Designing a binder against a DUF262 domain-containing protein

The target is a DUF262 domain-containing protein from Moraxellaceae, and the sequence used may be a single domain of it. The binder is a minibinder of 68 residues, a small bundle of helices. All the structures and all the binding outcomes described here are computed; none has been measured.

Target sequence: MNTTLMIEPMNIQQLLEKNFFIPAYQRGYRWNPQQIKDFLNDINQFEPKINDKGEKSWYCLQPLVLKPMDRDSISINGLDIEKTWYEVIDGQQRLTTIFLLIHYINEMWKGKSKYKEFTLKYQTRQSSSDFLNNLEIDINNASISEQNIDFFFISNAYQTIHEWAEGLESLGQLNSAELESKFVHYTKVIWYETDSDSVEVFTRLNVGKIPLTNRPLS

Starting binder sequence: SLPILSVEEIKELIREGKIEEAIDYSRVRFKDYPEQVKKLVEILRQLAPRFVKRVFEIGVELLGIAQQ

Predicted structure:
């Protein structure tokens, strides 16, 4: 009964210092180009508004459900025991897409690394974790992405971000600085933090729920 | 003052599209809970109506698991 539940709206910038672990019972990354475009268009079309109290509105992404990992869980999974880690119970597809967009934004800044990129580690897909962490190198070797189905979807998603942004810029229909601001500062996830059993939480959230789309990605 | 509704009664209000009522009853339902849990109601008030159902359902599922 002493379990703690924390609920917090967090903007994307607040995620950048965090370390995430995706357990084996979750699928690899599977968003297709249309899902990426929908994600990008939703953010690009959002216009923050100031209310009577001077507070700016924000764009809500679907929630993230996370569990702080205890020391034993960190150690058993070969993770850096000097860091705080969160097991991702729900929202791993969105979280990976957020990572890719942050990486793209960092590339747009010629000085590189304007934003720290959060750590994202897959339990049974170590090559997917390595691919995400070395994305610039792996993009230059597109054939490598076809050696792993995760690589294919991640590489394709990142290429879709590039094509989307470049296409709209060539038409004068994208303000990159405005997109960056809206995404990093005025886009939030609803951060649910629980210390309950991960498999029980995952099962309860997925068995009785109707997907928001025709796909199991929301 | 409003009566205390069950979680299921509040979910029904949401299904019926009575979002403002569901938020008002949620405030009463969770008034004696820790501040972290009462943030659920504050968040619901800030959301476009189409997001209220999923955010509320996740919150109460996690709370139900934590209390058992």
């Amino acid at each position: 009964m002493n379990t703690t539940l924390m609920i917090e709206p967090m903007n994307i910038q607040q995620l950048l210092e965090k370390n995430f672990f995706i357990p084996a019972y979750q699928r690899g990354y599977r968003w297709n180009p249309q899902q990426i475009k929908d994600f990008l268009n939703d953010i690009n079309q959002f216009e923050p508004k100031i209310n009577d109290k001077g507070e700016k509105s924000w764009y809500c992404l679907q929630p993230l459900v996370l569990k702080p990992m205890d020391r034993d869980s960190i150690s058993i999974n070969g993770l850096d025991i000097e860091k705080t880690w969160y097991e991702v119970i729900d929202g791993q597809q969105r979280l990976t897409t957020i990572f890719l967009l942050i990486h793209y934004i960092n590339e747009m800044w010629k000085g590189k690394s304007k934003y720290k990129e959060f750590t994202l580690k897959y339990q049974t897909r170590q090559s997917s974790s390595d691919f995400l962490n070395n994305l610039e190198i792996d993009i230059n070797n597109a054939s490598i992405s076809e050696q792993n189905i995760d690589f294919f979807f991640i590489s394709n998603a990142y290429q879709t971000i590039h094509e989307w942004a470049e296409g709209l810029e060539s038409l004068g229909q994208l303000n990159s600085a405005e997109l960056e601001s809206k995404f990093v500062h005025y886009t939030k996830v609803i951060w649910y933090e629980t210390d309950s059993d991960s498999v029980e939480v995952f099962t309860r959230l997925n068995v009785g729920k109707i997907p928001l789309t025709n796909r199991p990605l929301s | 003052s409003l009566p205390i509704l069950s979680v299921e009664e509040i979910k029904e209000l949401i299904r019926e599209g009575k979002i403002e009522e569901a938020i008002d009853y949620s405030r009463v339902r969770f008034k004696d809970y820790p501040e972290q849990v009462k943030k659920l109601v504050e968040i619901l008030r800030q959301l476009a109506p189409r997001f209220v159902k999923r955010v509320f359902e996740i919150g109460v599922e996690l709370l139900g698991i934590a209390q058992q």

The starting design meets the target mostly through its helices 3 and 4. Near the middle of helix 4, the binder's L62 reaches into a greasy patch made by the target's L5, V65, Y192, T194 and V201. Around it, the binder's V55 lies against the target's I190, I58 against P63, Y192 and L205, and I65 against V201 and R204. On helix 3, the binder's I43 covers the target's I7, P9 and I190. At the far end, the binder's Q46 and L47 rest on the target's W58. Charge pairs frame the greasy centre: binder K39 with target E8, and binder E61 with target R204. One spot looks awkward, because the binder's R54 lies close to the target's K209, and both are positive.

The first mutant carries I43A and R54S. In the parent, I43 covers the target's I7, P9 and I190, while R54 lies along K209. If this pair is tested, it should come out far behind the parent, which stays as it is. The model settles on no dependable placement for the mutant, so there are no new contacts to read. Both edits shorten a side chain, and lost contact area may be the trouble, but the pair doesn't say which edit matters more.

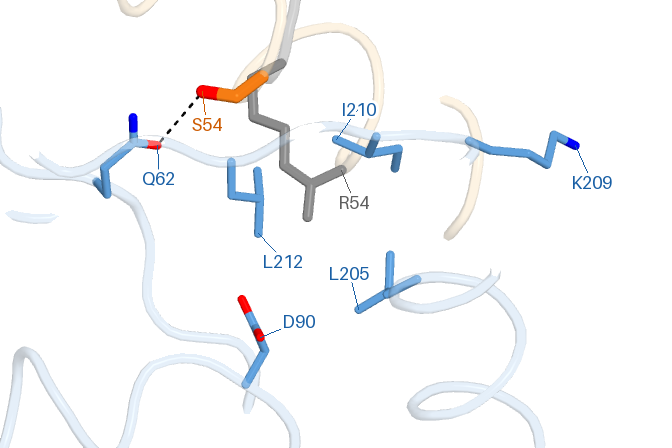
Close-up of R54S, with the old side chain in gray, the new one in orange and the target's residues, among them Q62, D90 and K209, in blue. Here and below, any dashes link polar atoms that lie close in one sampled model; a bond that most other predictions lack is treated as absent in the text.

The next mutant combines R54F, E61M, L62M and A66D. In the parent, R54 sits by K209, E61 pairs with R204 and touches L205, L62 fills the greasy patch, and A66 only grazes the target's T3 and S196. If the binder takes on these four edits, its engagement with the target will likely be preserved, about level with the parent, which is kept. The pose shifts. F54 now covers C60, L61, Q62 and P216, M62 keeps V65, Y192 and V201, and D66 forms a salt bridge with R204. That new charge pair may make up for the one lost with E61, though four edits together can't prove it.

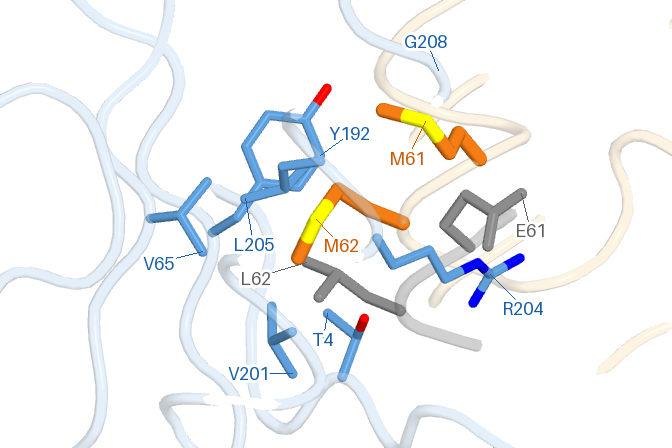
Close-up of L62M and E61M, with target residues V65, Y192, V201, R204 and L205.

Now a single edit, L62Y, at the residue that touches the target's L5, V65, Y192, T194 and V201. With L62Y, predicted binding comes out weaker than for the parent, so the parent stands. The contacts alone wouldn't suggest this: Y62 touches L5, I7, Y192, E193 and T194 and hydrogen-bonds to the backbone of M6, E193 and T194. It does give up V65 and V201, and a likely reason is that a large ring with a polar hydroxyl suits a greasy patch less well than leucine does.

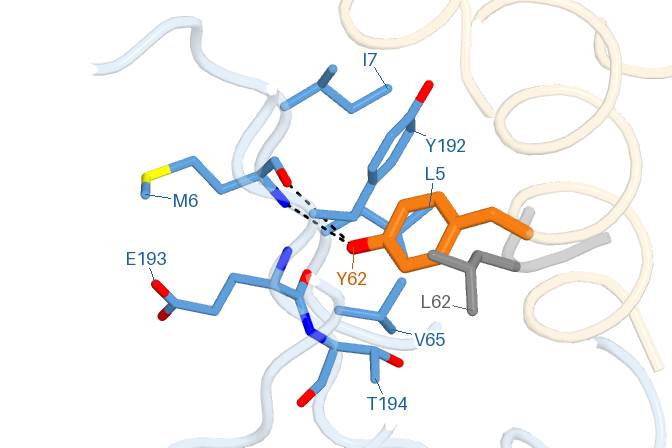
Close-up of L62Y, with target residues L5, V65, Y192, E193 and T194.

The same leucine can also be changed to its own isomer, as L62I. I'd call L62I neutral for binding the target, as far as the prediction goes, and the parent is unchanged. I62 keeps L5 and Y192 but no longer clearly touches V65, T194 or V201. Leucine and isoleucine match in size and greasiness, which probably explains why so little changes.

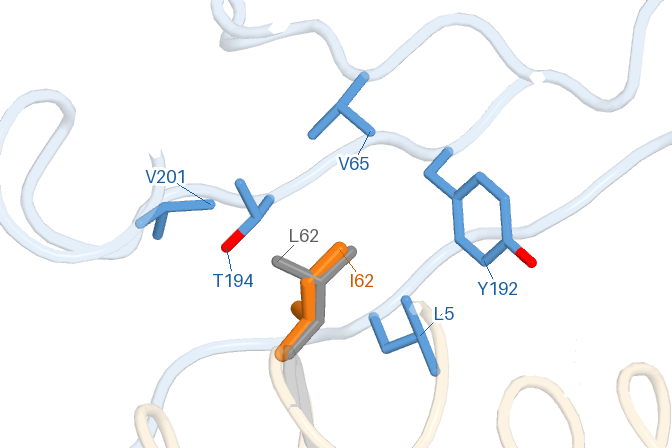
Close-up of L62I, with target residues L5, V65, Y192, T194 and V201.

Next, L62I returns with a partner, F56N. F56 is on helix 4 but has no steady contact with the target. If the two are tested together, they should come out far behind the parent, which is kept. The pose is different, with I62 now against the target's I7 and N56 still touching nothing on the target. Since L62I alone is predicted to be level, suspicion falls on F56N. Perhaps the phenylalanine helps hold the binder itself together, a job a polar asparagine would do poorly.

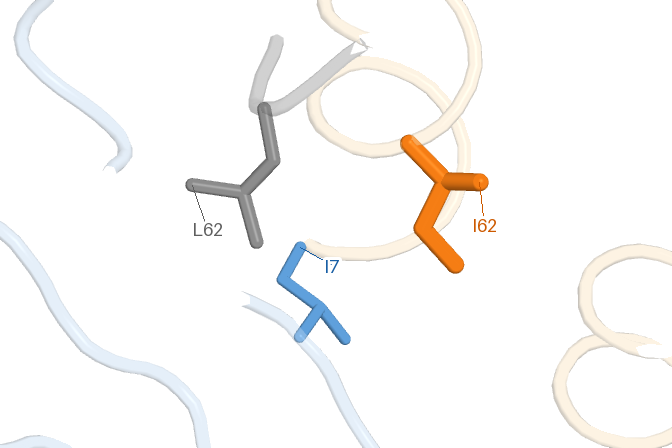
Close-up of L62I, the old binder laid onto the new pose, with target residue I7.

A66 sits near the end of helix 4 and only brushes the target's T3 and S196. The edit is A66G. If the binder takes it on, its engagement with the target will likely be preserved, and the parent carries on as before. G66 has no steady contact with the target, and I43 loses its touch on I190. The edit removes only a methyl group, from a place that gave little contact to begin with, so a small effect is reasonable.

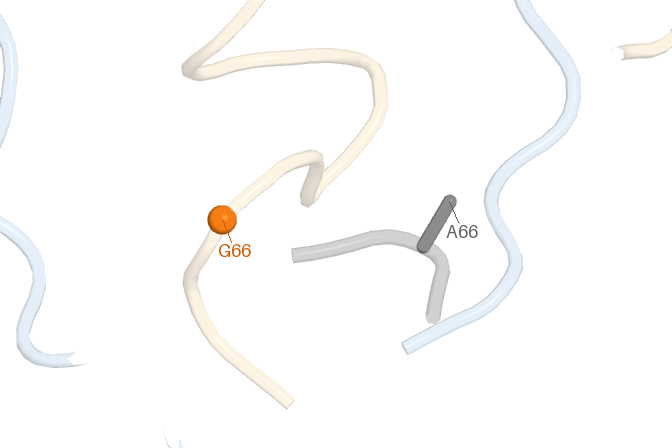
Close-up of A66G, the old binder laid onto the new pose, where no target residue is close enough to be drawn.

Back to F56, the residue without a steady target contact, now alone and changed to an acid: F56D. With F56D, predicted binding comes out far weaker than for the parent, which remains. No reliable pose emerges. The target contacts can't explain this, since F56 had none. The likelier reading is that a negative charge is a poor replacement for a greasy ring that supports the binder's own fold.

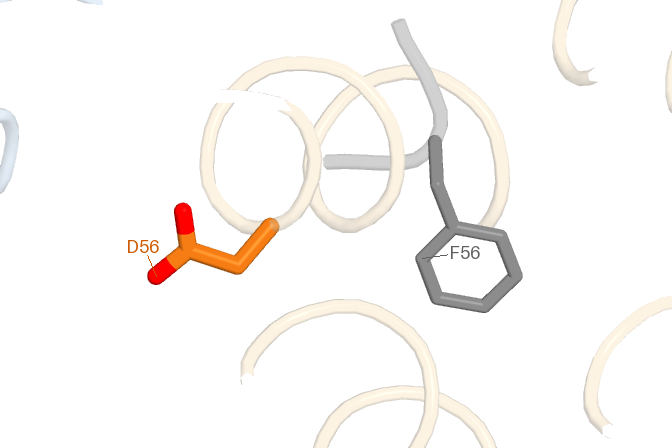
Close-up of F56D, the variant laid onto the earlier design's pose, where no target residue is close enough to be drawn.

The next mutant pairs Q46E with L62Y. Q46, on helix 3, rests on the target's W58, and L62 fills its usual patch. I'd call this pair a predicted loser for binding the target, and the parent stays. E46 still rests on W58, but Y62 now touches only Y192, and both L40 and I43 lose I7. L62Y alone is also predicted to be worse, so it may account for the result, and the effect of Q46E remains open.

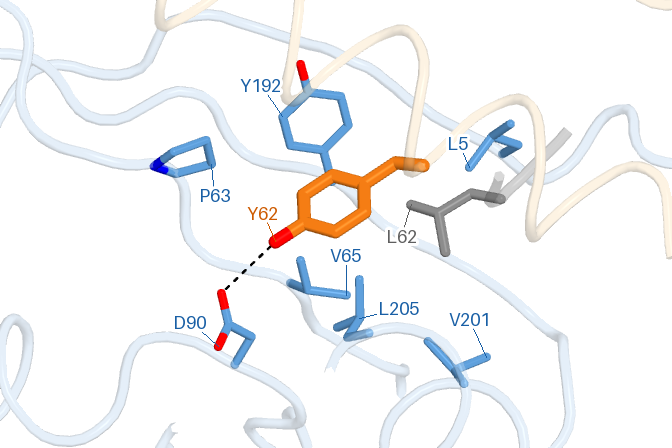
Close-up of L62Y, with target residues L5, V65, Y192, V201 and L205.

Q46 is then changed alone, to a greasy residue: Q46I. Its parent contact is again the target's W58. If Q46I is tested, it should come out far behind the parent, which is kept. The model gives no trustworthy pose, so the contacts don't explain the size of the drop. One possibility is that this position needs a polar group, which isoleucine lacks.

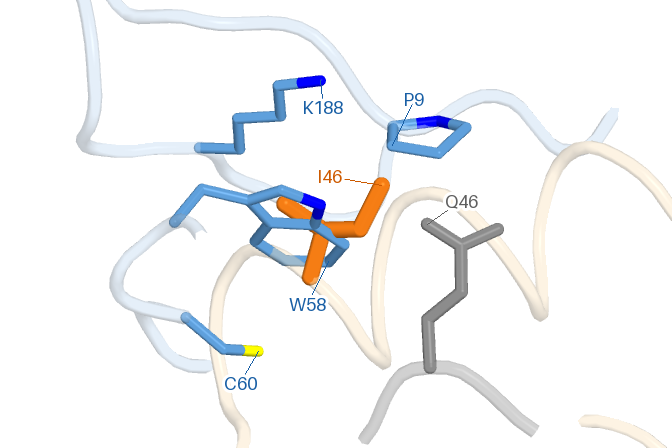
Close-up of Q46I, the variant laid onto the earlier design's pose, with target residues P9, W58, C60 and K188.

R54F now appears by itself, replacing the arginine that sits near the target's K209. If the binder takes on R54F, its engagement with the target will likely be preserved, and the parent doesn't change. F54 lies against Q62 and P63, and I58 picks up I210. The mutant trades a charge in an awkward place for greasy contact, and the two may roughly balance.

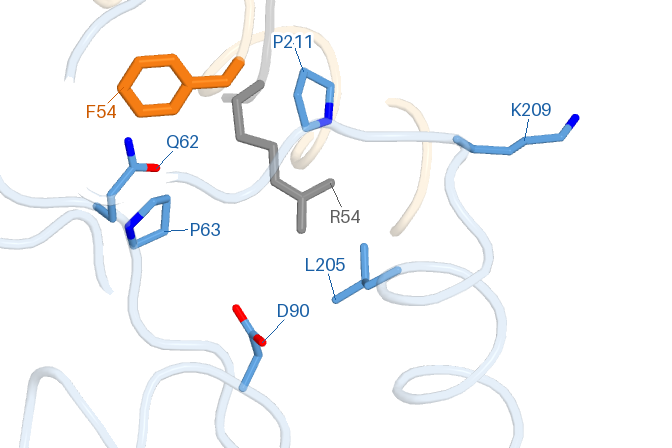
Close-up of R54F, with target residues Q62, P63, D90, L205 and K209.

L62 comes up again, this time as L62K, which would put a positive charge among the target's L5, V65, Y192, T194 and V201. With L62K, predicted binding comes out far weaker than for the parent, which holds its place. The mutant has no dependable pose. The likely reason is simple: burying a charge in a greasy patch is costly.

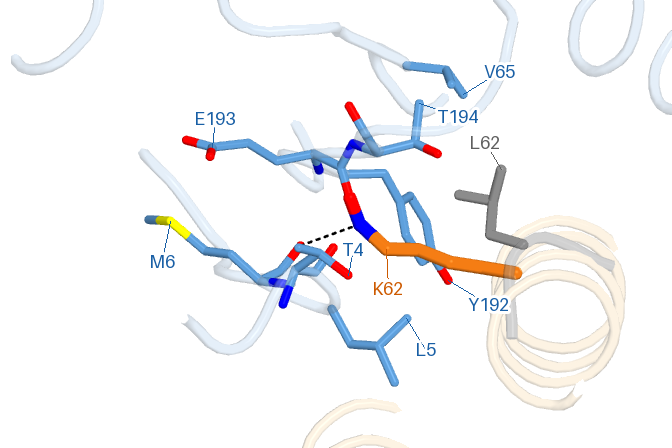
Close-up of L62K, with target residues L5, V65, Y192, E193 and T194.

A broader mutant changes four neighbours on helix 4: V55A, I58L, E61Q and L62R. In the parent, V55 touches I190 and its backbone hydrogen-bonds to Y192, I58 covers P63, Y192 and L205, E61 pairs with R204, and L62 fills its patch. I'd call this set a predicted loser by a wide margin, and the parent is kept. Again there is no reliable pose. R62 puts a charge where leucine was, and E61Q removes one from a salt bridge. Either could hurt, but the set doesn't separate them.

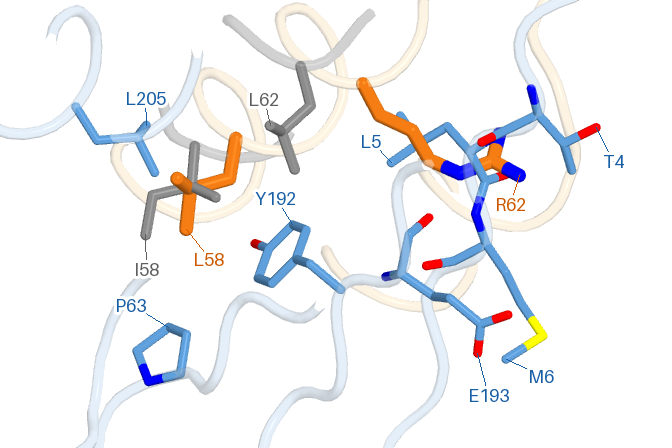
Close-up of L62R and I58L, the variant laid onto the earlier design's pose, with target residues L5, P63, Y192 and L205.

L62H tries a smaller polar ring in the same patch. If L62H is tested, it should come out behind the parent, which stays. H62 still touches L5, Y192 and T194 and adds I7, but V65 and V201 are gone, and L40 loses I7. Histidine is more polar than leucine, which probably makes it a poorer fit for greasy surroundings.

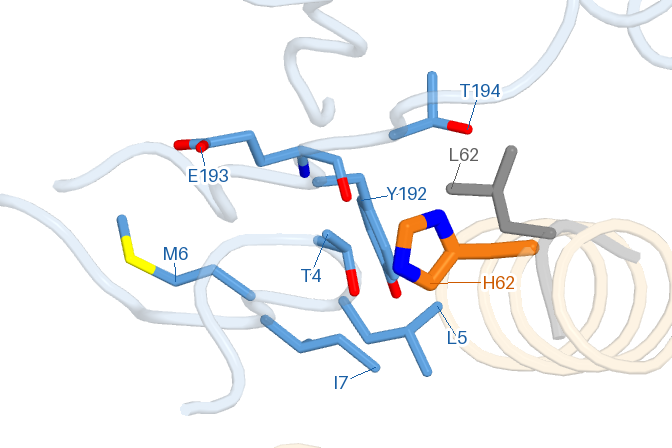
Close-up of L62H, with target residues L5, I7, Y192 and T194.

The next mutant carries F51I and V55W. F51 lies on the target's C60 and Q62, and V55 on I190. If the binder takes on both, its engagement with the target will likely be badly impaired, and the parent remains. No pose can be trusted here. Tryptophan is far larger than valine and may not fit against I190, but F51I changes at the same time, so the blame can't be assigned.

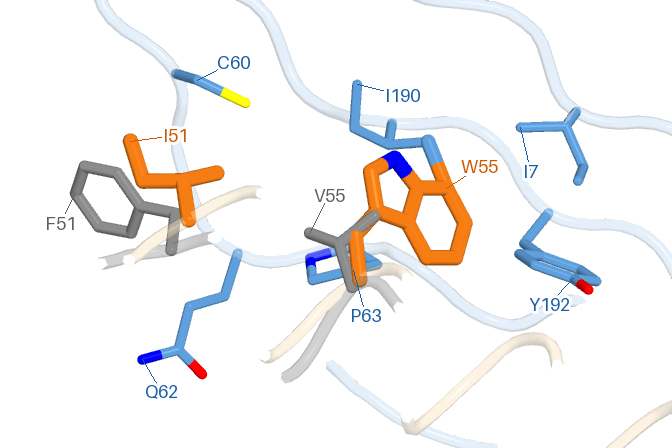
Close-up of V55W and F51I, with target residues C60, Q62, P63, I190 and Y192.

V55 changes again, now to isoleucine, in a mutant that joins V55I with I43A. I43 covers I7, P9 and I190, and V55 sits on I190. With this pair, predicted binding comes out stronger than for the parent, so the mutant becomes the new parent. A43 only grazes P9 and I190. I55 keeps I190 and the backbone hydrogen bond to Y192, and it also reaches P63. Isoleucine's slightly greater size may help there, though the two edits aren't tested apart.

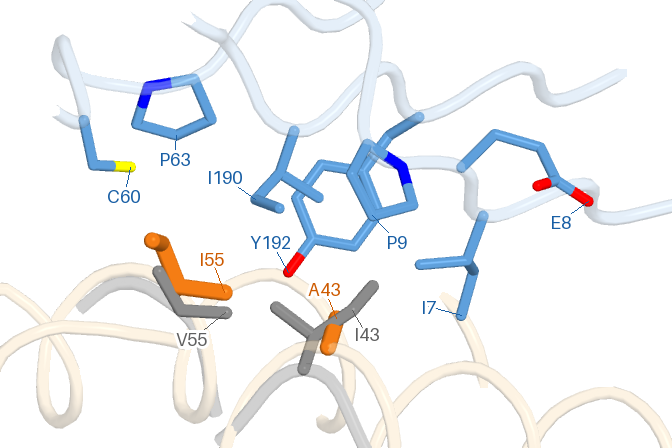
Close-up of V55I and I43A, with target residues I7, P9, P63, I190 and Y192.

From this new parent, a mutant takes on L40V, F51E, I65A and A66R. In the parent, L40 lightly touches I7 and Y192, F51 covers C60, L217 and S218, I65 sits on V201 and R204, and A66 touches T3. I'd call this set a predicted loser by a wide margin, and the parent stands. The pose shifts: E51 ends up against I7, while A65 and R66 have no steady target contact. A charged glutamate beside a greasy isoleucine is a plausible part of the problem, but only a part.

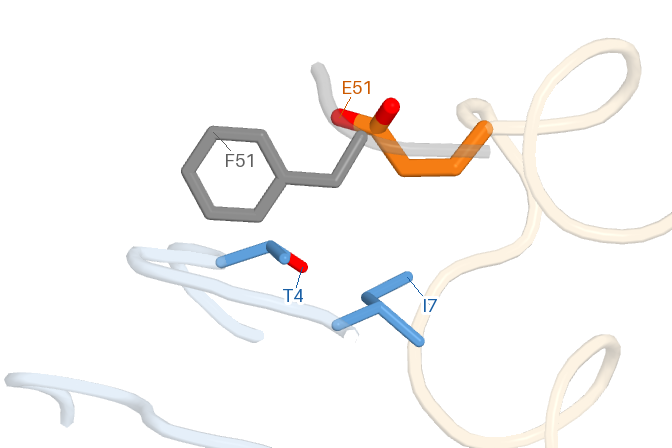
Close-up of F51E, the old binder laid onto the new pose, with target residues T4 and I7.

The next mutant combines E42I, Q46H, L47A and I65R. In the parent, the binder's E42 has no steady contact, Q46 lightly touches P9 and W58, L47 covers W58 and C60, and I65 sits on V201 and R204. If these four are tested, they should come out ahead of the parent, and the mutant takes its place. H46 stays on W58 and adds a hydrogen bond to it, R65 forms a salt bridge with E200 while keeping V201, A47 keeps only C60, and I42 just reaches W58. Elsewhere, the binder's E8 pairs with R204, though F51 loses C60 and L62 loses V65. The new polar and charged pairings probably help, but the credit belongs to the set.

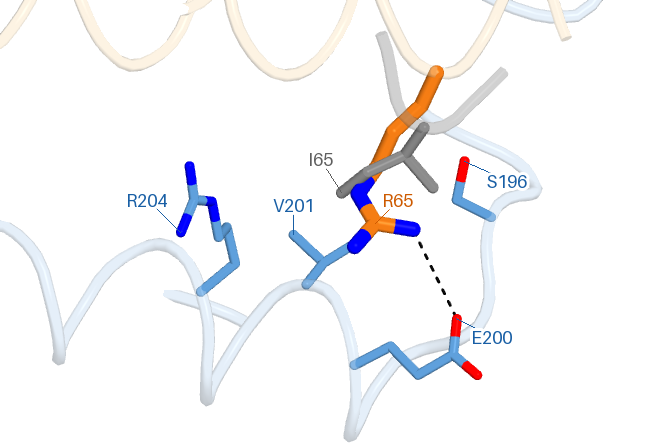
Close-up of I65R, with target residues S196, E200, V201 and R204.

The last mutant makes one edit in the loop between helices 3 and 4: A48P. A48 has no steady contact with the target. If the binder takes on A48P, its engagement with the target will likely be enhanced, and the mutant becomes the parent. P48 now lies against Y59 and C60. Proline offers more greasy surface than alanine, and it also stiffens a chain, so either effect may contribute.

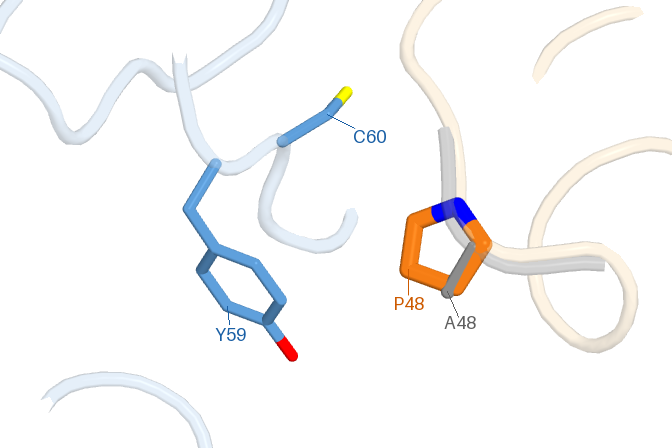
Close-up of A48P, with target residues Y59 and C60.

This last mutant is the best design overall, and it is predicted to be far ahead of the start. It carries E42I, I43A, Q46H, L47A, A48P, V55I and I65R, and its modelled interface is a confident one. The binder's R54, unchanged throughout the accepted edits, now forms a salt bridge with the target's D90, and R50 forms one with D42.

Final binder sequence: SLPILSVEEIKELIREGKIEEAIDYSRVRFKDYPEQVKKLVIALRHAPPRFVKRIFEIGVELLGRAQQ

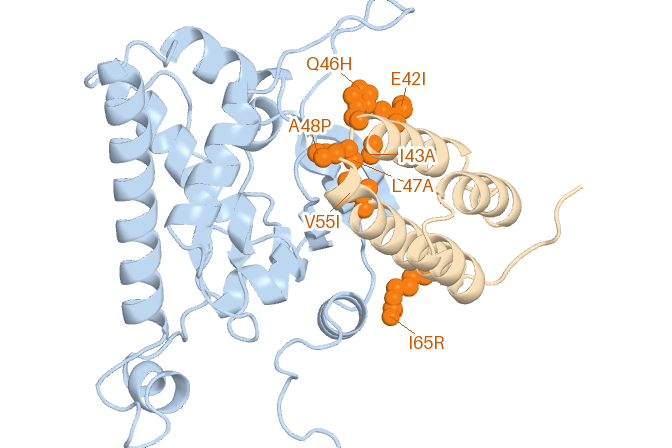
The whole final complex, with the target in pale blue, the binder in pale orange and the side chains that differ from the start as orange spheres.

What do the predictions favor against this target? Position 62 gives the clearest lesson. It faces L5, Y192, T194 and V201 and favors a greasy, unbranched-ring-free side chain: leucine, with isoleucine about level. Tyrosine and histidine look worse there, and lysine far worse. Position 55, against I190 and P63, seems to favor isoleucine, while alanine and tryptophan appear only in failing combinations. Position 58 is best left as isoleucine, covering V65, Y192 and L205. Position 56 touches nothing on the target, yet it should stay phenylalanine, since a polar or charged replacement goes with a steep predicted loss.

Around the greasy centre, the predictions favor polar and charged partners. Position 46, beside W58, does well with histidine as part of a set and poorly with isoleucine. Position 65 seems to suit arginine, facing E200, and position 61 glutamate, facing R204. Keeping K39 opposite the target's E8 also makes sense. Position 54 accepts arginine or phenylalanine, while serine appears only in a failing pair. In the loop, proline at 48 is favored on its own evidence. Position 66 tolerates glycine and matters little. Above all, avoid putting charge into the greasy patch, and don't assume that a residue without target contacts is free to change.